# Reading a minibinder's interface with a MarR family regulator

The target is a MarR family transcriptional regulator from Enterobacterales: MVNNTELNILKLLASRNDVNWNWYNLDRAMSKRKMDGVGNVARLIRGLSEAGLVDIIPRTPAGMDHYQISEQGSRLLEELDHQDLIQTDLS

The starting design is an 86-residue minibinder: MTEIERRLLARIAAEFAETERELRRLGPRRRSDMQWHLDQAERQYRRSRRALEGGGRYEAELREQLIAAAYLADWARRFREEEEAQ

The predicted pose of the binder on its target:
């Protein structure tokens, strides 16, 4: 189960899948949006990765690790959107 | 390794030292959270240094890492100031 902060991180990652996300630019994007979790990004991403919702990709041979939403993470967001749309349509 | 790359490595290490100094002044929980960032950044720094010692050229990667390291130090200072201003 993901908390609201983790869910918002997933939404941010999915919103710009063309960005090579790392801890720095993710933290900056979160700060700009006044999101909870600024300064704790590395721990939050580790938790999401352990849950299978984020892929951590080492940048070899040099540079910072990159993050991207996993297939499972994308399916979670899609399922939540479908639940909202289905409920709206039934009204 | 070029002289520019050597200077970038030294600047990154200096930002880590500044971050460590600020973390020692934080409460235990906030210090623990920030230590995760420092540990990850240092691991990535050592990987980059090893790649440079192996003959590769990665100035752009080091400049990105320096910007991130300076930002980490700035966040450590901001958290310390926030605790002291309460």
């Amino acid at each position: 189960m993901v908390n609201n902060t983790e869910l918002n991180i997933l939404k941010l990652l999915a919103s710009r899948n063309d960005v090579n996300w790392n801890w720095y630019n993710l933290d900056r994007a979160m700060s700009k949006r006044k999101m909870d979790g600024v300064g704790n990004v590395a721990r939050l991403i580790r938790g999401l990765s352990e849950a299978g919702l984020v892929d951590i990709i080492p940048r070899t041979p040099a540079g910072m690790d990159h993050y991207q939403i996993s297939e499972q993470g994308s399916r979670l967001l899609e399922e939540l959107d479908h639940q909202d749309l289905i409920q709206t349509d039934l009204s | 390794m070029t002289e520019i790359e050597r200077r970038l490595l030294a600047r990154i290490a200096a930002e880590f030292a500044e971050t460590e100094r600020e973390l020692r002044r934080l409460g235990p929980r906030r210090r623990s959270d920030m230590q995760w960032h420092l540990d990850q950044a240092e691991r990535q720094y050592r990987r980059s240094r090893r790649a440079l010692e192996g003959g590769g050229r990665y100035e752009a990667e080091l400049r990105e890492q320096l910007i991130a390291a300076a930002y980490l130090a700035d966040w450590a200072r901001r958290f310390r100031e926030e605790e002291e201003a309460q």

On the target, the site includes an aromatic patch at Trp23 and Tyr24, a loop and helix running from Val38 to Arg46, and a loop from Pro58 to Asp65. The binder meets them with its second and third helices and the loop between the two.

Each round makes one substitution in the incumbent, the best binder so far. Every structure, and every gain, loss or tie, is a computational estimate rather than a measurement.

## 1. p.Glu61Trp

What happens when p.Glu61Trp puts a large aromatic ring on the binder's third helix? The variant comes out behind in the prediction. Glutamate forms a salt bridge with target Arg59. Tryptophan spreads along the target loop from Arg59 to Gly63 but cannot pair charges, and binder Ser48 loses its hydrogen bond to that loop. The broader contact apparently does not repay these losses.

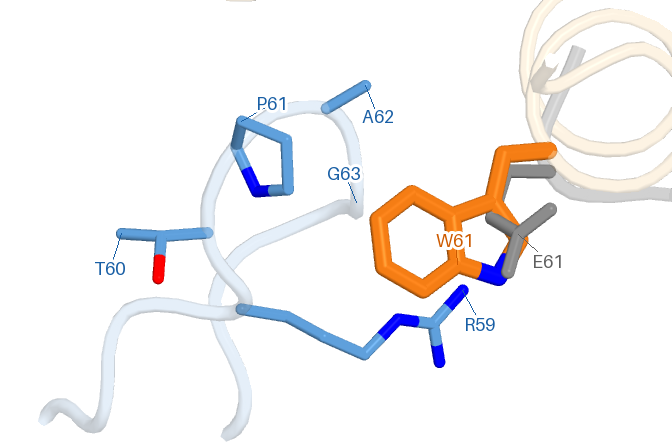
Binder p.Glu61Trp, with the old side chain gray, the new one orange and target residues Arg59 to Gly63 blue. Only one of the repeated predictions is pictured each time, with dashes for its possible hydrogen bonds; the description keeps to bonds found in a majority of the models.

## 2. p.Ser48Arg

How does p.Ser48Arg fare on the second helix? In the prediction it falls far behind. Serine sits against target Ala62 and hydrogen-bonds to the backbone of Gly63. Arginine yields no reliable model of the complex, so we can only infer that a long, charged side chain suits this close approach poorly.

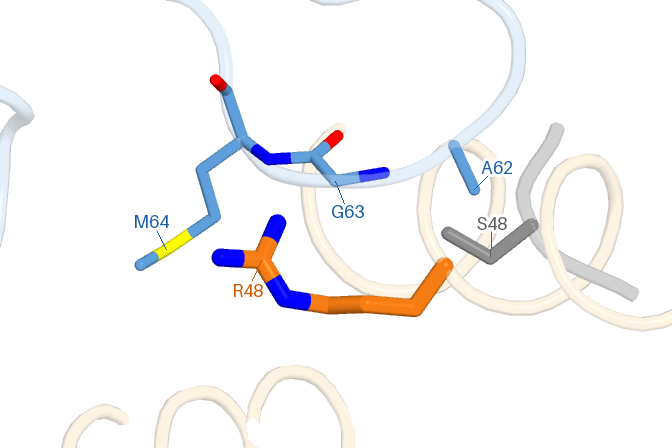
Binder p.Ser48Arg, overlaid on the earlier pose, beside target Ala62, Gly63 and Met64.

## 3. p.Ala68Gln

Does the third helix welcome a longer, polar side chain through p.Ala68Gln? This variant comes out far behind. Alanine nestles among target Trp23, Tyr24 and Met64. Glutamine loses Tyr24, and binder Trp36 and His37 shed contacts too, although binder Arg47 gains a hydrogen bond. An amide in this snug hydrophobic spot probably shifts the whole binder.

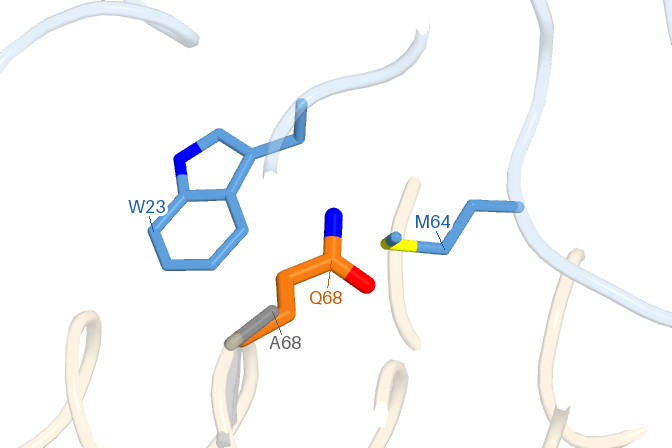
Binder p.Ala68Gln near target Trp23 and Met64, with the old binder overlaid on the new pose.

## 4. p.Tyr58Leu

What does p.Tyr58Leu do in the binder's connecting loop? The prediction puts it far behind. Tyrosine rests on target Pro61 and Ala62, while the leucine variant cannot be placed with confidence. Aromatic rings stack well on proline, which may be what leucine fails to supply.

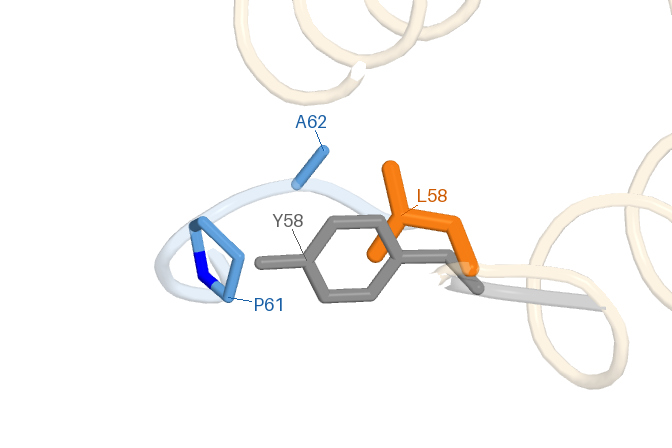
Binder p.Tyr58Leu beside target Pro61 and Ala62.

## 5. p.Ser48Trp

And if p.Ser48Trp brings a ring to the second helix? It comes out behind, so the starting design remains the incumbent. Tryptophan touches target Ala62 and Gly63 but gives up serine's backbone hydrogen bond, and binder His37 loses part of its hold. Both replacements suggest that a small hydrogen-bonding residue fits here, though size alone cannot explain why arginine fares worse.

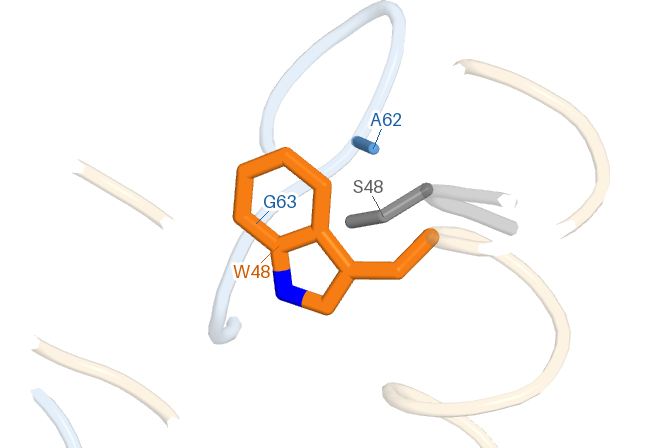
Binder p.Ser48Trp beside target Ala62 and Gly63.

## 6. p.His37Ile

What follows when p.His37Ile makes the second helix more hydrophobic? The variant comes out ahead in the prediction and becomes the incumbent. Histidine touches target Trp23 and hydrogen-bonds to the backbones of Gly39, Val41 and Ala42. Isoleucine keeps only the packing on Trp23 and Ala42, while binder Arg47 gains a hydrogen bond to the backbone of target Arg59. Burying a polar group means stripping away its water, and histidine's bonds may not cover that cost.

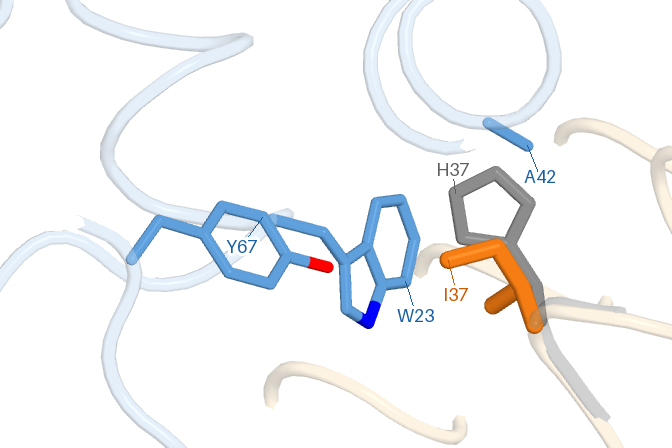
Binder p.His37Ile near target Trp23, Ala42 and Tyr67, with the old binder overlaid on the new pose.

## 7. p.Gln44Glu

How much does charge matter when p.Gln44Glu leaves the shape nearly intact? The design lands far behind, with no dependable pose. From the second helix, glutamine contacts target Met64 and hydrogen-bonds to Asp65. Glutamate lacks the amide's donor group and would probably repel that aspartate.

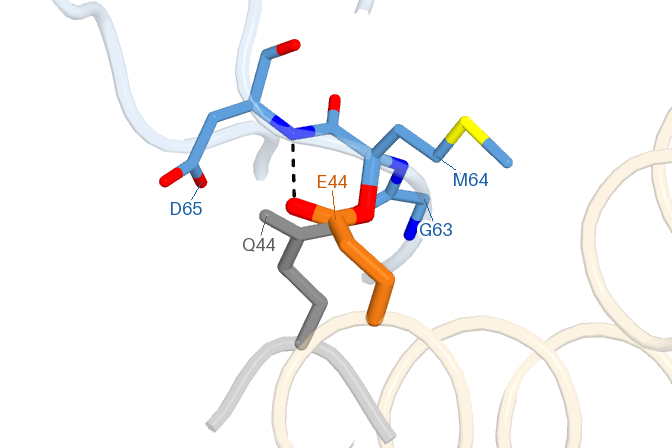
Binder p.Gln44Glu beside target Gly63, Met64 and Asp65.

## 8. p.Leu72Ser

Where does p.Leu72Ser, on the third helix, leave the design? Far behind the incumbent in the prediction. Leucine lies against target Trp23, whereas the serine variant's placement is uncertain. A small hydroxyl side chain likely leaves the indole ring poorly covered.

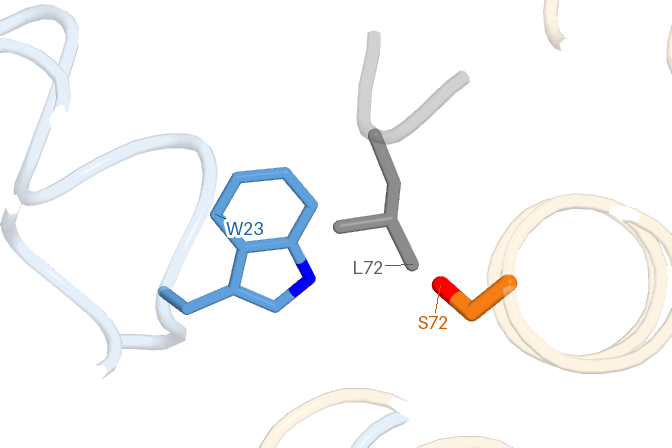
Binder p.Leu72Ser, overlaid on the earlier pose, beside target Trp23.

## 9. p.Tyr71Phe

What comes of removing a single hydroxyl with p.Tyr71Phe? The variant comes out far behind. This third-helix tyrosine contacts target Trp23, Tyr24, Asp27 and Arg28, and hydrogen-bonds to Asp27. Phenylalanine keeps the ring, so the missing bond is the natural suspect, though there is no trustworthy pose to confirm it.

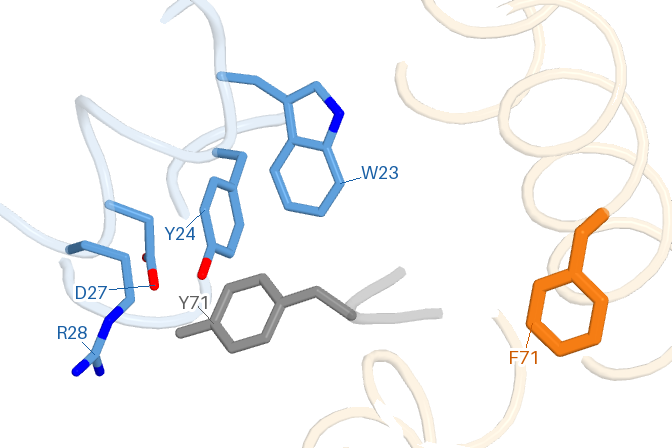
Binder p.Tyr71Phe, overlaid on the earlier pose, beside target Trp23, Tyr24, Asp27 and Arg28.

## 10. p.Ile37Leu

Can the target tell isomers apart in p.Ile37Leu? The two come out about level in the prediction, and isoleucine stays. Both touch target Trp23 and Ala42, and added contacts from binder Arg47 and Tyr71 bring no clear advantage. Hydrophobic character seems to count for more here than branching.

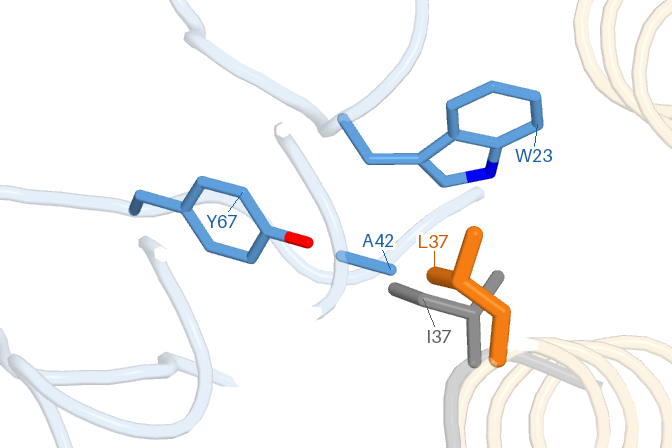
Binder p.Ile37Leu near target Trp23, Ala42 and Tyr67.

## 11. p.Ala51Tyr

What about adding bulk late in the second helix with p.Ala51Tyr? The prediction leaves it far behind. Alanine's methyl group meets target Pro61, and tyrosine gives no convincing arrangement. There may simply be too little room for a ring.

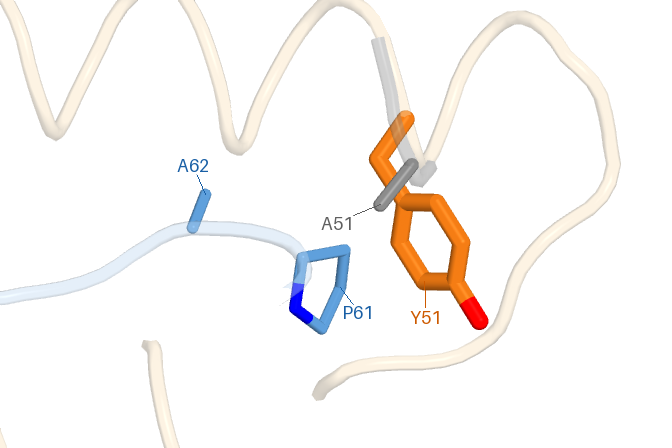
Binder p.Ala51Tyr beside target Pro61 and Ala62.

## 12. p.Gln65Arg

How does a positive charge from p.Gln65Arg suit the third helix? This design comes out far behind. In the incumbent, glutamine lies against target Gly63. Arginine's contacts cannot be read reliably, but crowding of the loop or repulsion from target Arg59 is plausible.

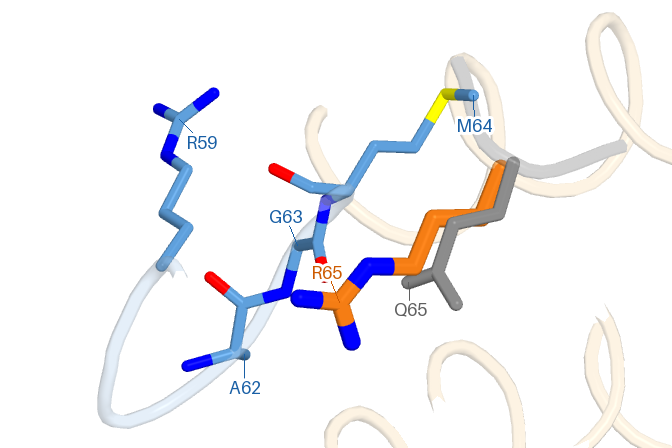
Binder p.Gln65Arg, overlaid on the earlier pose, near target Arg59, Ala62, Gly63 and Met64.

## 13. p.Trp36Ile

What happens when p.Trp36Ile trims a side chain on the second helix? It moves ahead in the prediction and joins Ile37 in the incumbent. Tryptophan reaches target Arg46 and Ile56, whereas isoleucine settles on Ala42. Binder Asp33 gains a hydrogen bond to the backbone of target Arg43, and binder Tyr71 gains one to target Arg28, though some packing is lost. A compact side chain may let the helix seat more comfortably.

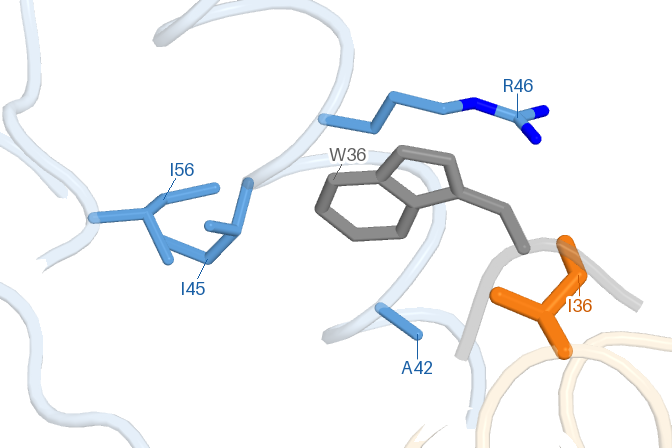
Binder p.Trp36Ile near target Ala42, Ile45, Arg46 and Ile56.

## 14. p.Ile36Met

What does a longer, flexible chain do there, as in p.Ile36Met? It comes out behind, and Ile36 is retained. Methionine extends beyond target Ala42 to Arg43 and Arg46, but binder Ile37 loses touch with Ala42, and the hydrogen bonds just gained by binder Asp33 and Tyr71 disappear. As with tryptophan, greater reach seems to come at the neighbours' expense.

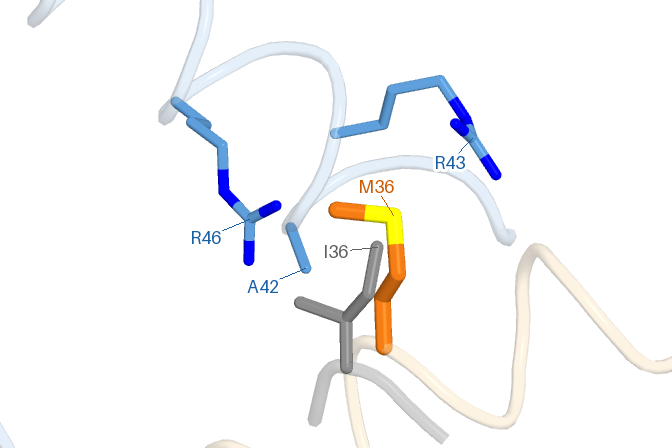
Binder p.Ile36Met beside target Ala42, Arg43 and Arg46.

## 15. p.Glu64Pro

How does the third helix respond to p.Glu64Pro? The variant trails far behind in the prediction, its pose unresolved. Glutamate makes a salt bridge with target Arg59. Proline removes that charge and tends to disrupt helices, and either effect could be responsible.

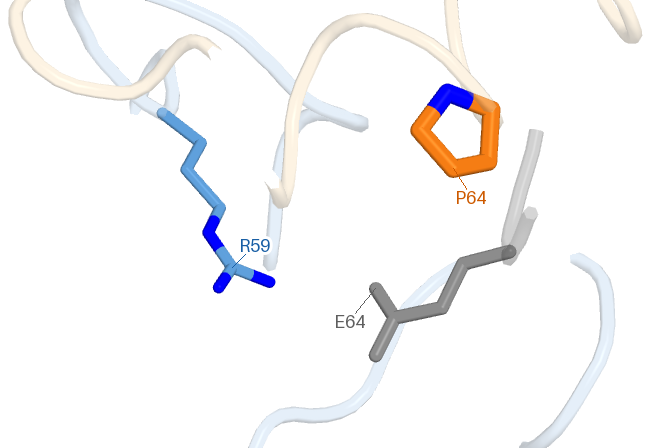
Binder p.Glu64Pro, overlaid on the earlier pose, beside target Arg59.

## 16. p.Trp75Leu

What does p.Trp75Leu do farther along the third helix? It comes out ahead in the prediction and is carried forward. Tryptophan touches target Gly39, while leucine meets Val38. Binder Ile37 now reaches target Gly39 and binder Gln40 hydrogen-bonds to target Tyr67, although the hydrogen bonds gained in round 13 are lost. Those bonds thus appear dispensable, and the smaller hydrophobic residue may fit this loop better.

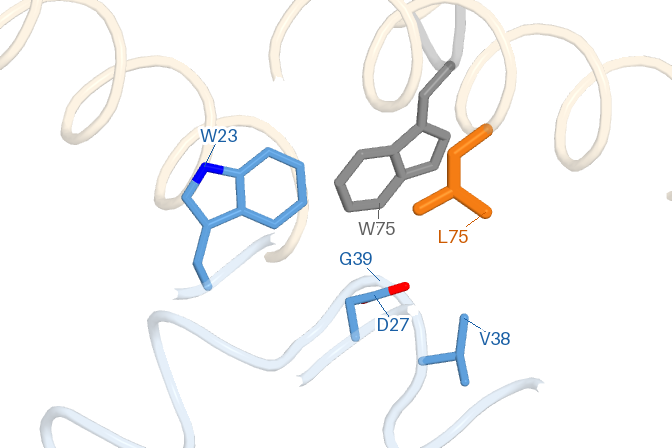
Binder p.Trp75Leu near target Trp23, Asp27, Val38 and Gly39.

## What does this target want from a binder?

The best design combines p.Trp36Ile, p.His37Ile and p.Trp75Leu, and comes out far ahead of the start, with a confidently predicted interface.

Its sequence is: MTEIERRLLARIAAEFAETERELRRLGPRRRSDMQIILDQAERQYRRSRRALEGGGRYEAELREQLIAAAYLADLARRFREEEEAQ

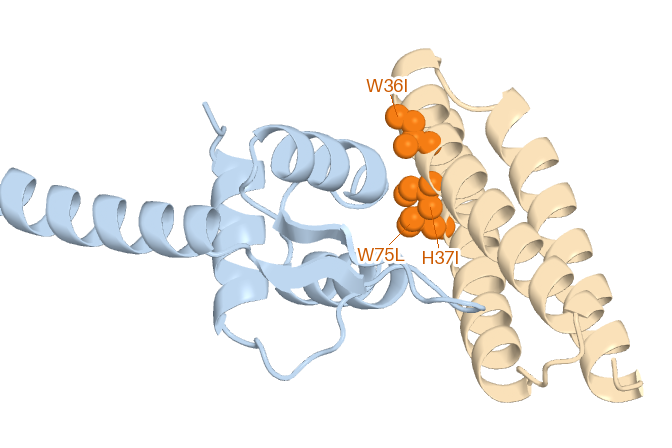
The whole complex, with the target pale blue, the binder pale orange and side chains that differ from the start as orange spheres.

The predictions favor medium-sized aliphatic side chains facing target Trp23, Val38, Gly39 and Ala42: isoleucine at binder position 36, isoleucine or leucine at 37, and leucine at 72 and 75. Where the chains approach closely, they favor the binder's small Ser48, Ala51 and Ala68. They also favor keeping binder Tyr58 against target Pro61, and binder Tyr71 on the aromatic patch with its hydroxyl available to target Asp27.

Along the target's Pro58 to Asp65 loop, the preferred binder pairs Glu61 and Glu64 with target Arg59 and keeps neutral glutamines at 44 and 65. The changes to avoid, by these predictions, are bulk at the tight positions, like charges near target Arg59 or Asp65, polar replacements for the aliphatic residues on target Trp23, and proline within the binding helix. A side chain that touches more of the target is not necessarily the one they prefer.